User: The target is a peptidase S24/S26A/S26B/S26C domain-containing protein from unclassified Elusimicrobiota.

Target sequence: MVLKAFRLEGSSMRPLFRAGDTALVAPSRLGRGDCAVYRAGGRALLHRVAGFAGDRVVLRDDGWELPPHAVHPRHILGRVVSRNPLKSGLPGYAWFLARGLLKWLRKNPSSRN

Starting antibody Fv, numbered sequentially along each chain: VH: QVQLLESGAELARPGASVKLSCKASGYTFTDYDMQWVRQRPGQGLEWIGAIDPEDGGTRYSQKFKGKATLTADTSSSTASMQLSSLASEDSAVYYCARLGASFDYWGQGTSVTVSS VL: DIQMTQSPSSLSASLGGKVTITCKANQDIEEILAWYQHKPGKGPRLLIYYSSYLQSGISSRFSGSGSGRDYSFSISNLEPEDAATYYCLQIRNYPATFGGGTKLEIK

Predicted starting complex, target first:
Amino acid sequence: MVLKAFRLEGSSMRPLFRAGDTALVAPSRLGRGDCAVYRAGGRALLHRVAGFAGDRVVLRDDGWELPPHAVHPRHILGRVVSRNPLKSGLPGYAWFLARGLLKWLRKNPSSRN
Amino acid sequence: QVQLLESGAELARPGASVKLSCKASGYTFTDYDMQWVRQRPGQGLEWIGAIDPEDGGTRYSQKFKGKATLTADTSSSTASMQLSSLASEDSAVYYCARLGASFDYWGQGTSVTVSS
Amino acid sequence: DIQMTQSPSSLSASLGGKVTITCKANQDIEEILAWYQHKPGKGPRLLIYYSSYLQSGISSRFSGSGSGRDYSFSISNLEPEDAATYYCLQIRNYPATFGGGTKLEIK
């Protein structure tokens, strides 16, 4: 397995990824709940796979601060490899969706009866 | 085959500056960050900083901020480190290394000697 | 910063033998640790990455293991060319930090 390391900046993937952390990626297929490193505007970025739109991968930050965006597979650098189960697969997807629900609930307190 | 070829040995006086180069071949230069590491005589390996050749973004060990300046020239596939205000403690062997899964390919090292 | 404590600092062993070197981190580094061989006049050589993965072209006599904060590196069937200084490196979080090194001599 050929791995590649990327140094992370920013806070959009907290708490699982923090500024100065290293993400290891492998060239492999992506599924919902995986984390992917991709290139946009000459920069390497890391976000969660929220789903797919046609041949494009739909990515979103764990903080749910930015809208989801579709990325062409040619810009995907790899899938994050980690022993932390919340960084990939169905456990990762469940955790990611829970984060989104919690953010929505904080912004819409009237919906909590 | 991946190869990193470093520039030749430097002899400098205190207060001078030197610029070390690291020419990459055998891979797409802009796909991998370049690291810089030093080894002082009789001591271990010490990380200096890194550069992303795609956008020129740099990161430095706190100890080397103001001492080292990293650049990359994509047209020649060459990463460079300038060391300023040289002092005797800057005498060391300096390595460049590519960031793959870890620092997977290294240059042969450039010796810098600072003497009065 | 993450500190790496490597032991022993030096080691002498016989041809055909086996040695084990350890690195301990002061915090969990999630297996993002590598092992290097360094000989005078040459650049370091990557042997093991992600705690236990063998770099391409490296003999299976080299092995690594560990998780969390505690990591081990072993060389089996020692050969004369194994005389070198060995280092661990963590890149889990920057700044990248090396262990202090282990000088291996072959008798």
């Amino acid at each position: 397995m050929v791995l590649k390391a990327f140094r992370l900046e920013g806070s959009s993937m907290r708490p699982l990824f923090r500024a100065g952390d290293t993400a290891l990626v492998a060239p492999s297929r992506l599924g919902r709940g995986d984390c992917a490193v991709y290139r946009a505007g000459g920069r390497a970025l890391l976000h969660r796979v929220a789903g797919f739109a046609g041949d494009r991968v739909v990515l979103r930050d764990d903080g749910w601060e930015l809208p989801p965006h579709a990325v062409h597979p040619r810009h995907i650098l790899g899938r994050v490899v980690s022993r932390n189960p919340l960084k990939s697969g169905l456990p990762g997807y469940a955790w990611f969706l829970a984060r989104g629900l919690l953010k929505w609930l904080r912004k819409n307190p009237s919906s909590r009866n | 085959q991946v190869q990193l070829l470093e520039s030749g040995a430097e002899l400098a006086r205190p207060g001078a500056s030197v610029k070390l180069s690291c020419k990459a071949s055998g891979y797409t230069f802009t796909d991998y960050d370049m690291q810089w590491v030093r080894q002082r005589p009789g001591q271990g390996l010490e990380w200096i900083g890194a550069i992303d050749p795609e956008d020129g973004g740099t990161r430095y060990s706190q100890k080397f901020k103001g001492k080292a300046t990293l650049t990359a020239d994509t047209s020649s596939s060459t990463a460079s480190m300038q060391l300023s205000s040289l002092a005797s403690e800057d005498s060391a062997v300096y390595y460049c290394a590519r960031l793959g899964a870890s620092f997977d390919y290294w240059g042969q090292g450039t010796s810098v000697t600072v003497s009065s | 910063d993450i500190q790496m404590t490597q032991s022993p600092s030096s080691l002498s062993a016989s041809l055909g033998g086996k040695v084990t070197i350890t690195c301990k981190a002061n915090q969990d580094i999630e297996e993002i640790l590598a092992w290097y061989q360094h000989k005078p006049g040459k650049g370091p050589r990557l042997l093991i990455y992600y705690s236990s993965y063998l770099q391409s072209g490296i003999s299976s006599r080299f092995s690594g293991s560990g998780s969390g904060r505690d990591y081990s590196f072993s060389i089996s069937n020692l050969e004369p060319e194994d005389a070198a200084t060995y280092y661990c490196l963590q890149i889990r979080n920057y700044p990248a930090t090396f262990g202090g090194g282990t000088k291996l001599e072959i008798k």

Expert: Every structure and binding outcome here is a computational prediction, not a measurement.

User: Light-chain Ile32 rests against target Leu24. What consequence does mutating isoleucine 32 to tyrosine have for binding?

Expert: Predicted binding becomes much weaker, so the starting design remains the parent. No reliable bound structure emerges, but the ring may be too bulky for this spot.

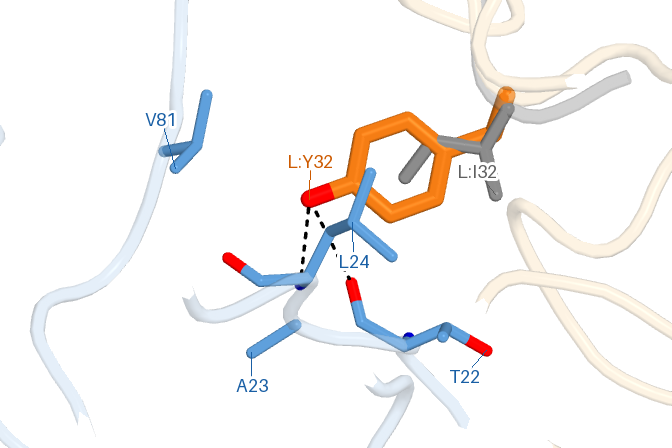
Light-chain isoleucine 32 to tyrosine near target Thr22, Ala23, Leu24 and Val81, with the old side chain gray, the new one orange and the target blue. Only one of the repeated predictions is pictured each time, with dashes for its possible hydrogen bonds; only those that persist from model to model count as bonds in the text.

User: Light-chain Arg92 forms a salt bridge with target Asp21 and a backbone hydrogen bond with Thr22. Tell me whether arginine 92 to lysine leaves binding better or worse.

Expert: Better, by prediction, and this candidate becomes the parent. Lysine keeps the positive charge and both interactions, so the contacts alone don't explain the gain.

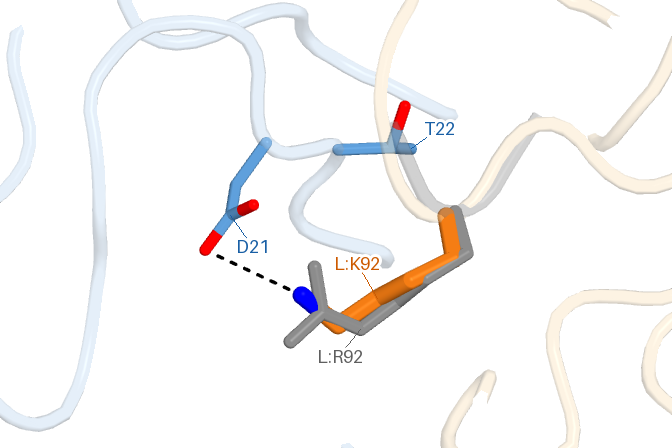
Light-chain arginine 92 to lysine, with target Asp21 and Thr22.

User: Heavy-chain Leu99 sits against target Ala5. Where does leucine 99 to methionine stand relative to the parent?

Expert: Far behind in predicted binding. Methionine still meets target Ala5, but light-chain Ile91 stops packing against target Thr22. The flexible, unbranched side chain may support the surrounding fit less well.

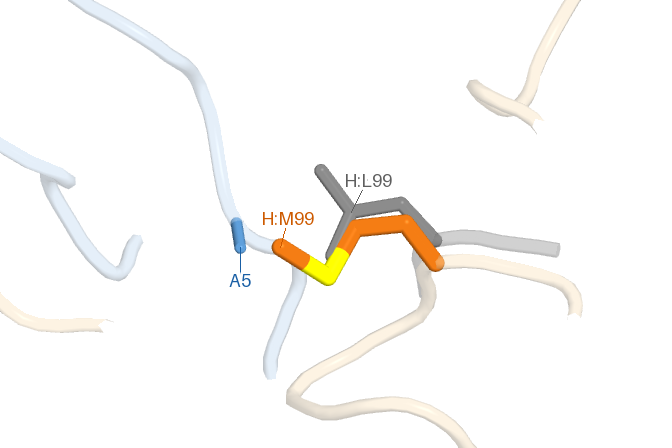
Heavy-chain leucine 99 to methionine, with target Ala5.

User: Heavy-chain Tyr32 touches target Lys4, light-chain Ile91 touches target Thr22, and light-chain Tyr94 meets target Arg7 and Gly20. Is binding lost with heavy-chain tyrosine 32 to phenylalanine, plus light-chain isoleucine 91 to threonine and tyrosine 94 to serine?

Expert: Yes, predicted binding declines sharply, and the complex cannot be modelled with confidence. Both light-chain mutations shrink contacting side chains, but this candidate can't assign blame.

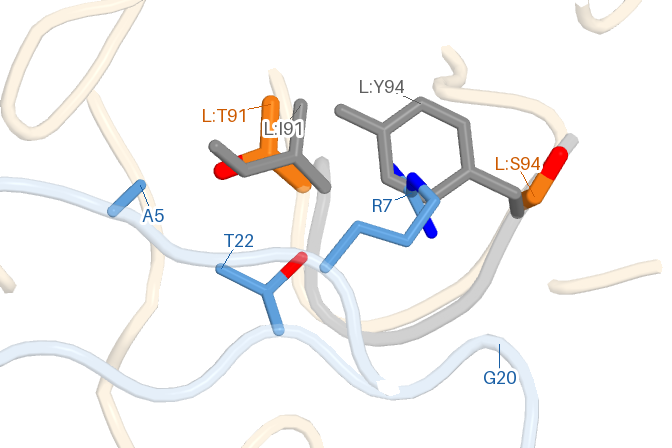
Light-chain tyrosine 94 to serine and isoleucine 91 to threonine, with target Ala5, Arg7, Gly20 and Thr22.

User: Heavy-chain Leu99 contacts target Ala5, light-chain Tyr53 contacts target Met1, and light-chain Asp28 has no stable partner. If we mutate heavy-chain leucine 99 to tryptophan, with light-chain aspartate 28 to tyrosine and tyrosine 53 to valine, do we lose affinity?

Expert: Yes, predicted affinity falls. Tryptophan spreads across target Ala5, Phe6, Arg7 and Thr22, while neither new light-chain residue holds a contact. Light-chain Ile91 loses its packing, and Tyr94 its backbone bond to target Gly20. The large ring may displace its neighbours, though the mutations aren't separated.

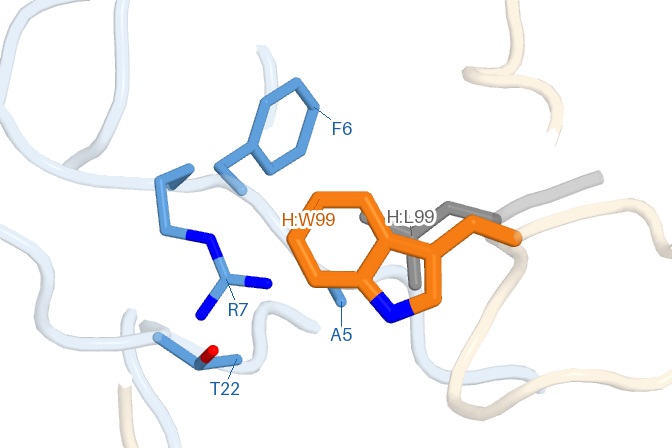
Heavy-chain leucine 99 to tryptophan, with target Ala5, Phe6, Arg7 and Thr22.

User: Light-chain Glu30 makes a salt bridge with target Lys87. What's your verdict on glutamate 30 to glutamine: a help, a hindrance or neither?

Expert: A large predicted hindrance, leaving no dependable binding arrangement. Glutamine is about the same size but neutral, which suggests that the charge facing target Lys87 matters.

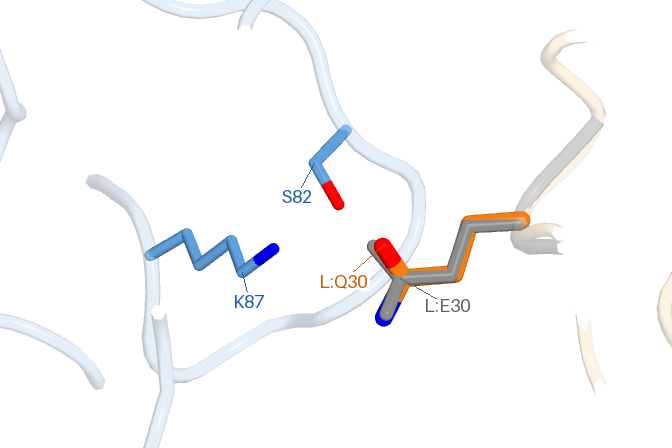
Light-chain glutamate 30 to glutamine, overlaid on the parent's pose, with target Ser82 and Lys87.

User: Light-chain Asn93 hydrogen-bonds to target Asp21 and the Gly20 backbone. What does asparagine 93 to arginine do to binding?

Expert: Predicted binding is essentially unchanged, and the parent stays. Arginine forms a salt bridge with target Asp21 and bonds to the Ala19 backbone, but also approaches the positive Arg18. Attraction and repulsion may cancel.

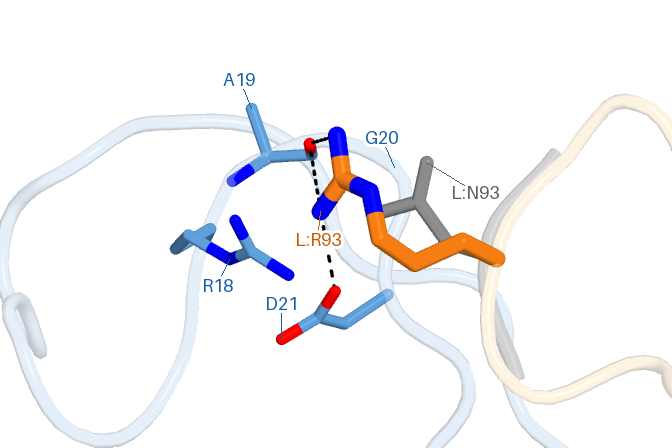
Light-chain asparagine 93 to arginine, with target Arg18, Ala19, Gly20 and Asp21.

User: Heavy-chain Glu54 only grazes target Gly42. Is binding better or worse with glutamate 54 to lysine?

Expert: Better in the predictions, making this the new parent. The lysine lies near target Arg39, where like charges would normally repel, so the contacts don't account for the improvement.

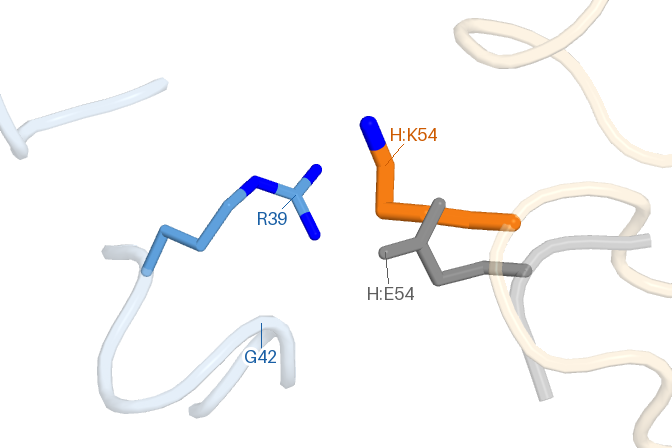
Heavy-chain glutamate 54 to lysine, with target Arg39 and Gly42.

User: Light-chain Tyr50 covers target Leu3, Leu24 and Val81. Light-chain Ser52 brushes target Arg83, and light-chain Asn93 bonds to target Ala19, Gly20 and Asp21. Where do tyrosine 50 to arginine, serine 52 to asparagine and asparagine 93 to valine together leave us?

Expert: Behind the parent in predicted binding. Light-chain Arg50 keeps target Leu3 and Leu24 but misses Val81. Light-chain Asn52 finds no lasting partner, and Val93 cannot make the side-chain hydrogen bonds. Putting charge on a hydrophobic patch and losing polar contacts could both contribute.

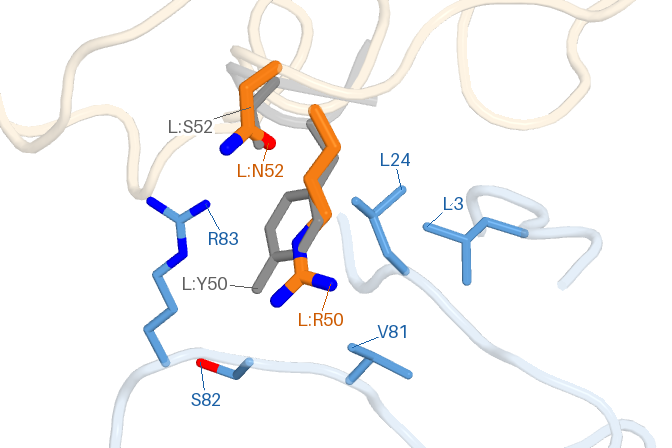
Light-chain tyrosine 50 to arginine and serine 52 to asparagine, with target Leu3, Leu24, Val81, Ser82 and Arg83.

User: Light-chain Ile32 now lies against target Thr22 and Leu24. Is binding lost with isoleucine 32 to glutamine?

Expert: Yes, predicted binding declines. Glutamine keeps both contacts and adds a hydrogen bond to the target Thr22 backbone, while heavy-chain Arg59 loses its salt bridge with target Glu9. Taken with the tyrosine result, this suggests the site prefers a compact hydrophobic side chain.

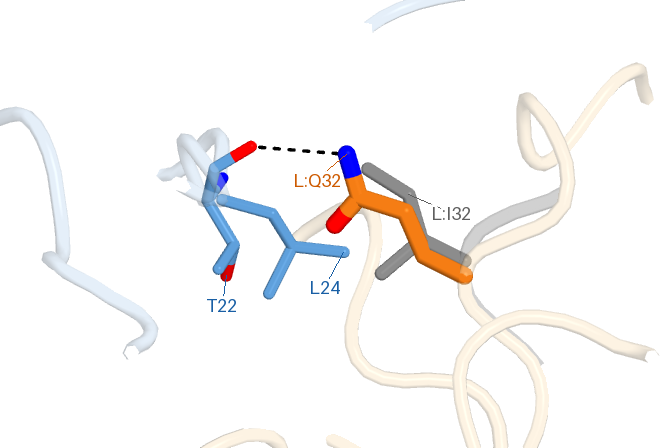
Light-chain isoleucine 32 to glutamine, with target Thr22 and Leu24.

User: Heavy-chain Arg59 pairs with target Glu9 and lies against Arg7. Light-chain Ile32 and Ile91 both touch target Thr22, and the former also meets Leu24. Do we lose affinity with heavy-chain arginine 59 to glutamine, plus light-chain isoleucine 32 to serine and isoleucine 91 to tyrosine?

Expert: Yes, predicted affinity falls steeply, with no trustworthy bound structure. Replacing both isoleucines may spoil the fit around target Thr22, but no single mutation can be blamed.

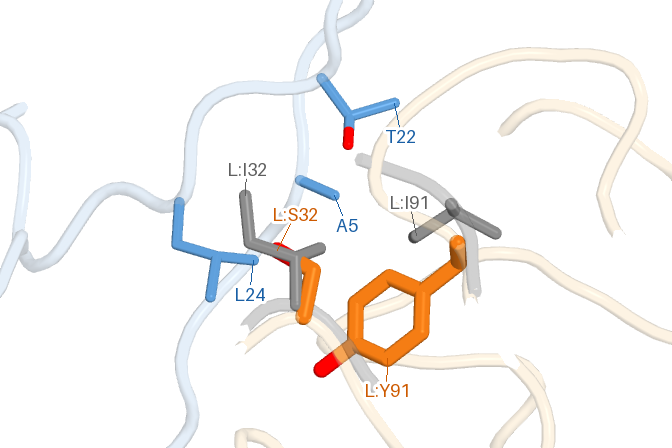
Light-chain isoleucine 91 to tyrosine and isoleucine 32 to serine, with target Ala5, Thr22 and Leu24.

User: Light-chain Ile91 meets target Thr22 through both packing and a backbone hydrogen bond. Is isoleucine 91 to threonine alone a help, a hindrance or neither?

Expert: A predicted hindrance. The hydrogen bond survives, but the packing goes, as do the bonds from light-chain Asn93 and Tyr94 to the backbone of target Ala19 and Gly20. A smaller, polar side chain may brace this loop less well.

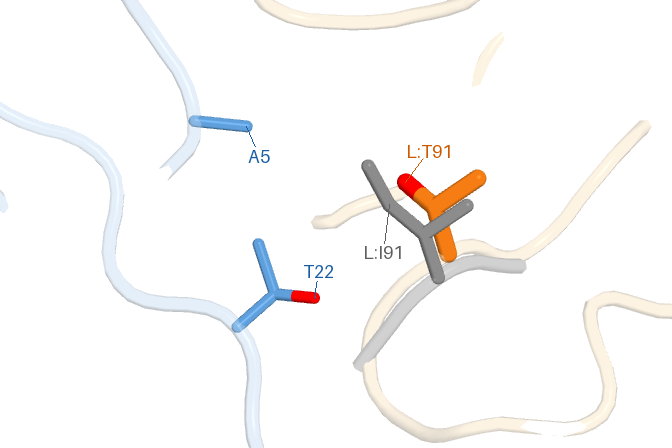
Light-chain isoleucine 91 to threonine, with target Ala5 and Thr22.

User: Heavy-chain Gly100 makes a backbone-to-backbone hydrogen bond with target Ala5. What follows from glycine 100 to isoleucine?

Expert: Predicted binding becomes much weaker, although that bond persists and isoleucine adds contact with target Lys4. The contacts don't reveal why. Perhaps the loop needs glycine's backbone freedom to lie against this strand.

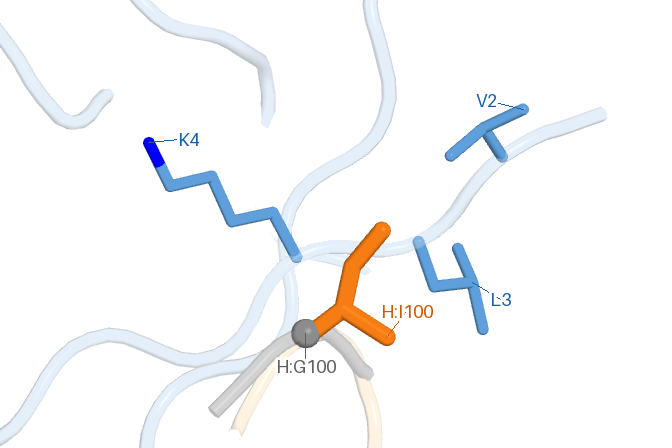
Heavy-chain glycine 100 to isoleucine, with target Val2, Leu3 and Lys4.

User: Back to light-chain Ile91, against target Thr22. Does isoleucine 91 to leucine leave binding better or worse?

Expert: Neither; predicted binding looks about equal, and the parent stays. Like threonine, leucine keeps the hydrogen bond and loses the packing, but here the neighbouring bonds survive. Hydrophobic bulk that supports the loop may matter more than that direct contact.

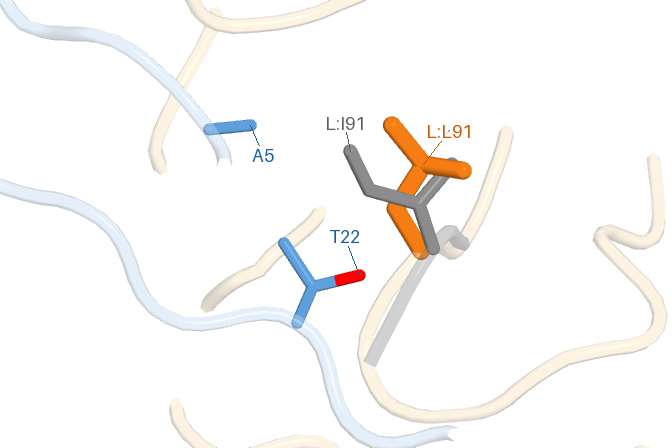
Light-chain isoleucine 91 to leucine, with target Ala5 and Thr22.

User: Heavy-chain Arg59 pairs with target Glu9 and, like light-chain Tyr94, touches target Arg7. Light-chain Asn93 bonds along target Ala19 to Asp21. How does heavy-chain arginine 59 to proline, with light-chain asparagine 93 to arginine and tyrosine 94 to aspartate, compare with the parent?

Expert: It is ahead in predicted binding and becomes the parent. Heavy-chain Pro59 gives up the salt bridge but still touches target Arg7, now without repulsion. Light-chain Asp94 forms a salt bridge with that arginine and keeps the backbone bond to target Gly20, while light-chain Arg93 pairs with target Asp21. Arg93 alone made little difference earlier, so better charge matching around target Arg7 is a plausible, though unisolated, cause.

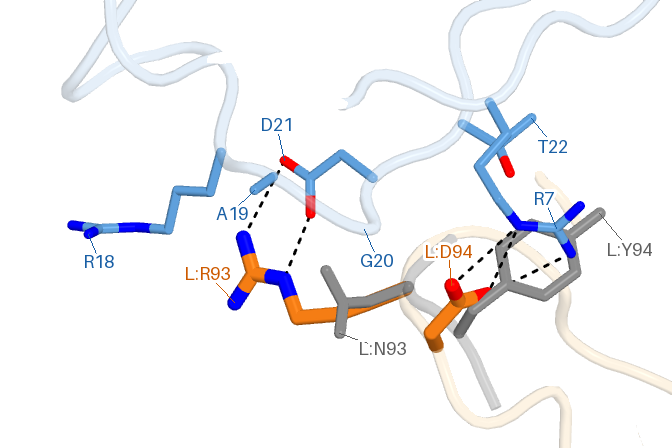
Light-chain asparagine 93 to arginine and tyrosine 94 to aspartate, with target Arg7 and Arg18 through Thr22.

User: Heavy-chain Ala101 touches target Leu3, light-chain Glu31 touches target Arg83, and light-chain Arg93 pairs with target Asp21. Is binding lost with heavy-chain alanine 101 to phenylalanine, plus light-chain glutamate 31 to aspartate and arginine 93 to glutamine?

Expert: Yes, predicted binding declines greatly. Light-chain Asp31 gains a salt bridge with target Arg83, while light-chain Gln93 holds target Asp21 by only a hydrogen bond. Heavy-chain Phe101 still meets target Leu3, but light-chain Tyr53 no longer does. Crowding by the ring is one possibility, though the effects aren't separable.

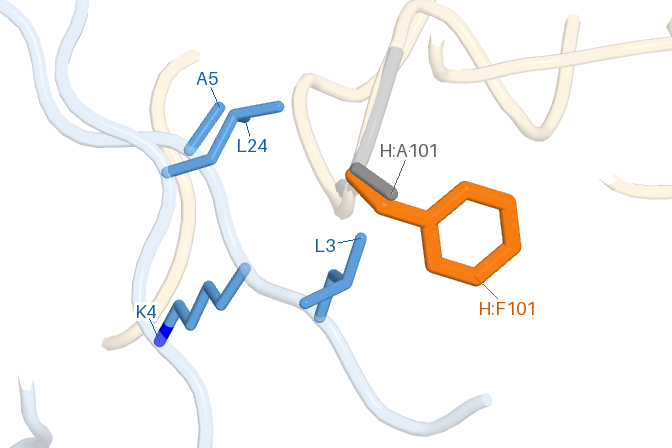
Heavy-chain alanine 101 to phenylalanine, with target Leu3, Lys4, Ala5 and Leu24.

User: Which design is best overall, and what does this target want?

Expert: The best carries heavy-chain Lys54 and Pro59 with light-chain Lys92, Arg93 and Asp94. It is predicted to bind far better than the starting design, with a confidently modelled interface.

Its sequence is: VH: QVQLLESGAELARPGASVKLSCKASGYTFTDYDMQWVRQRPGQGLEWIGAIDPKDGGTPYSQKFKGKATLTADTSSSTASMQLSSLASEDSAVYYCARLGASFDYWGQGTSVTVSS VL: DIQMTQSPSSLSASLGGKVTITCKANQDIEEILAWYQHKPGKGPRLLIYYSSYLQSGISSRFSGSGSGRDYSFSISNLEPEDAATYYCLQIKRDPATFGGGTKLEIK

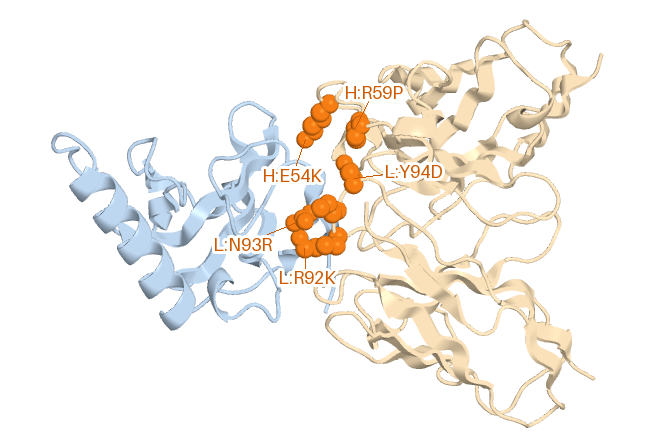
The whole final complex, target pale blue and binder pale orange, with side chains that differ from the start as orange spheres.

The predictions favor backbone pairing from heavy-chain Gly100 to target Ala5, and from light-chain positions 92 and 94 to target Thr22 and Gly20. Around these bonds they favor compact hydrophobic residues: heavy-chain Leu99, light-chain Ile32, and isoleucine or leucine at light-chain 91. Light-chain Tyr50 on the target's Leu3, Leu24 and Val81 patch and the small heavy-chain Ala101 look worth keeping, though each was changed only in combination.

Among the charges, they favor light-chain Glu30 facing target Lys87, light-chain Lys92 facing target Asp21 and, more tentatively, light-chain Asp94 with an uncharged heavy-chain 59 beside target Arg7. Heavy-chain Lys54 is favored without a clear reason.

They argue against neutralizing light-chain Glu30, adding bulk at heavy-chain 100 or light-chain 32, replacing heavy-chain Leu99, and putting polar side chains at light-chain 32 or 91, even when a mutation adds contacts.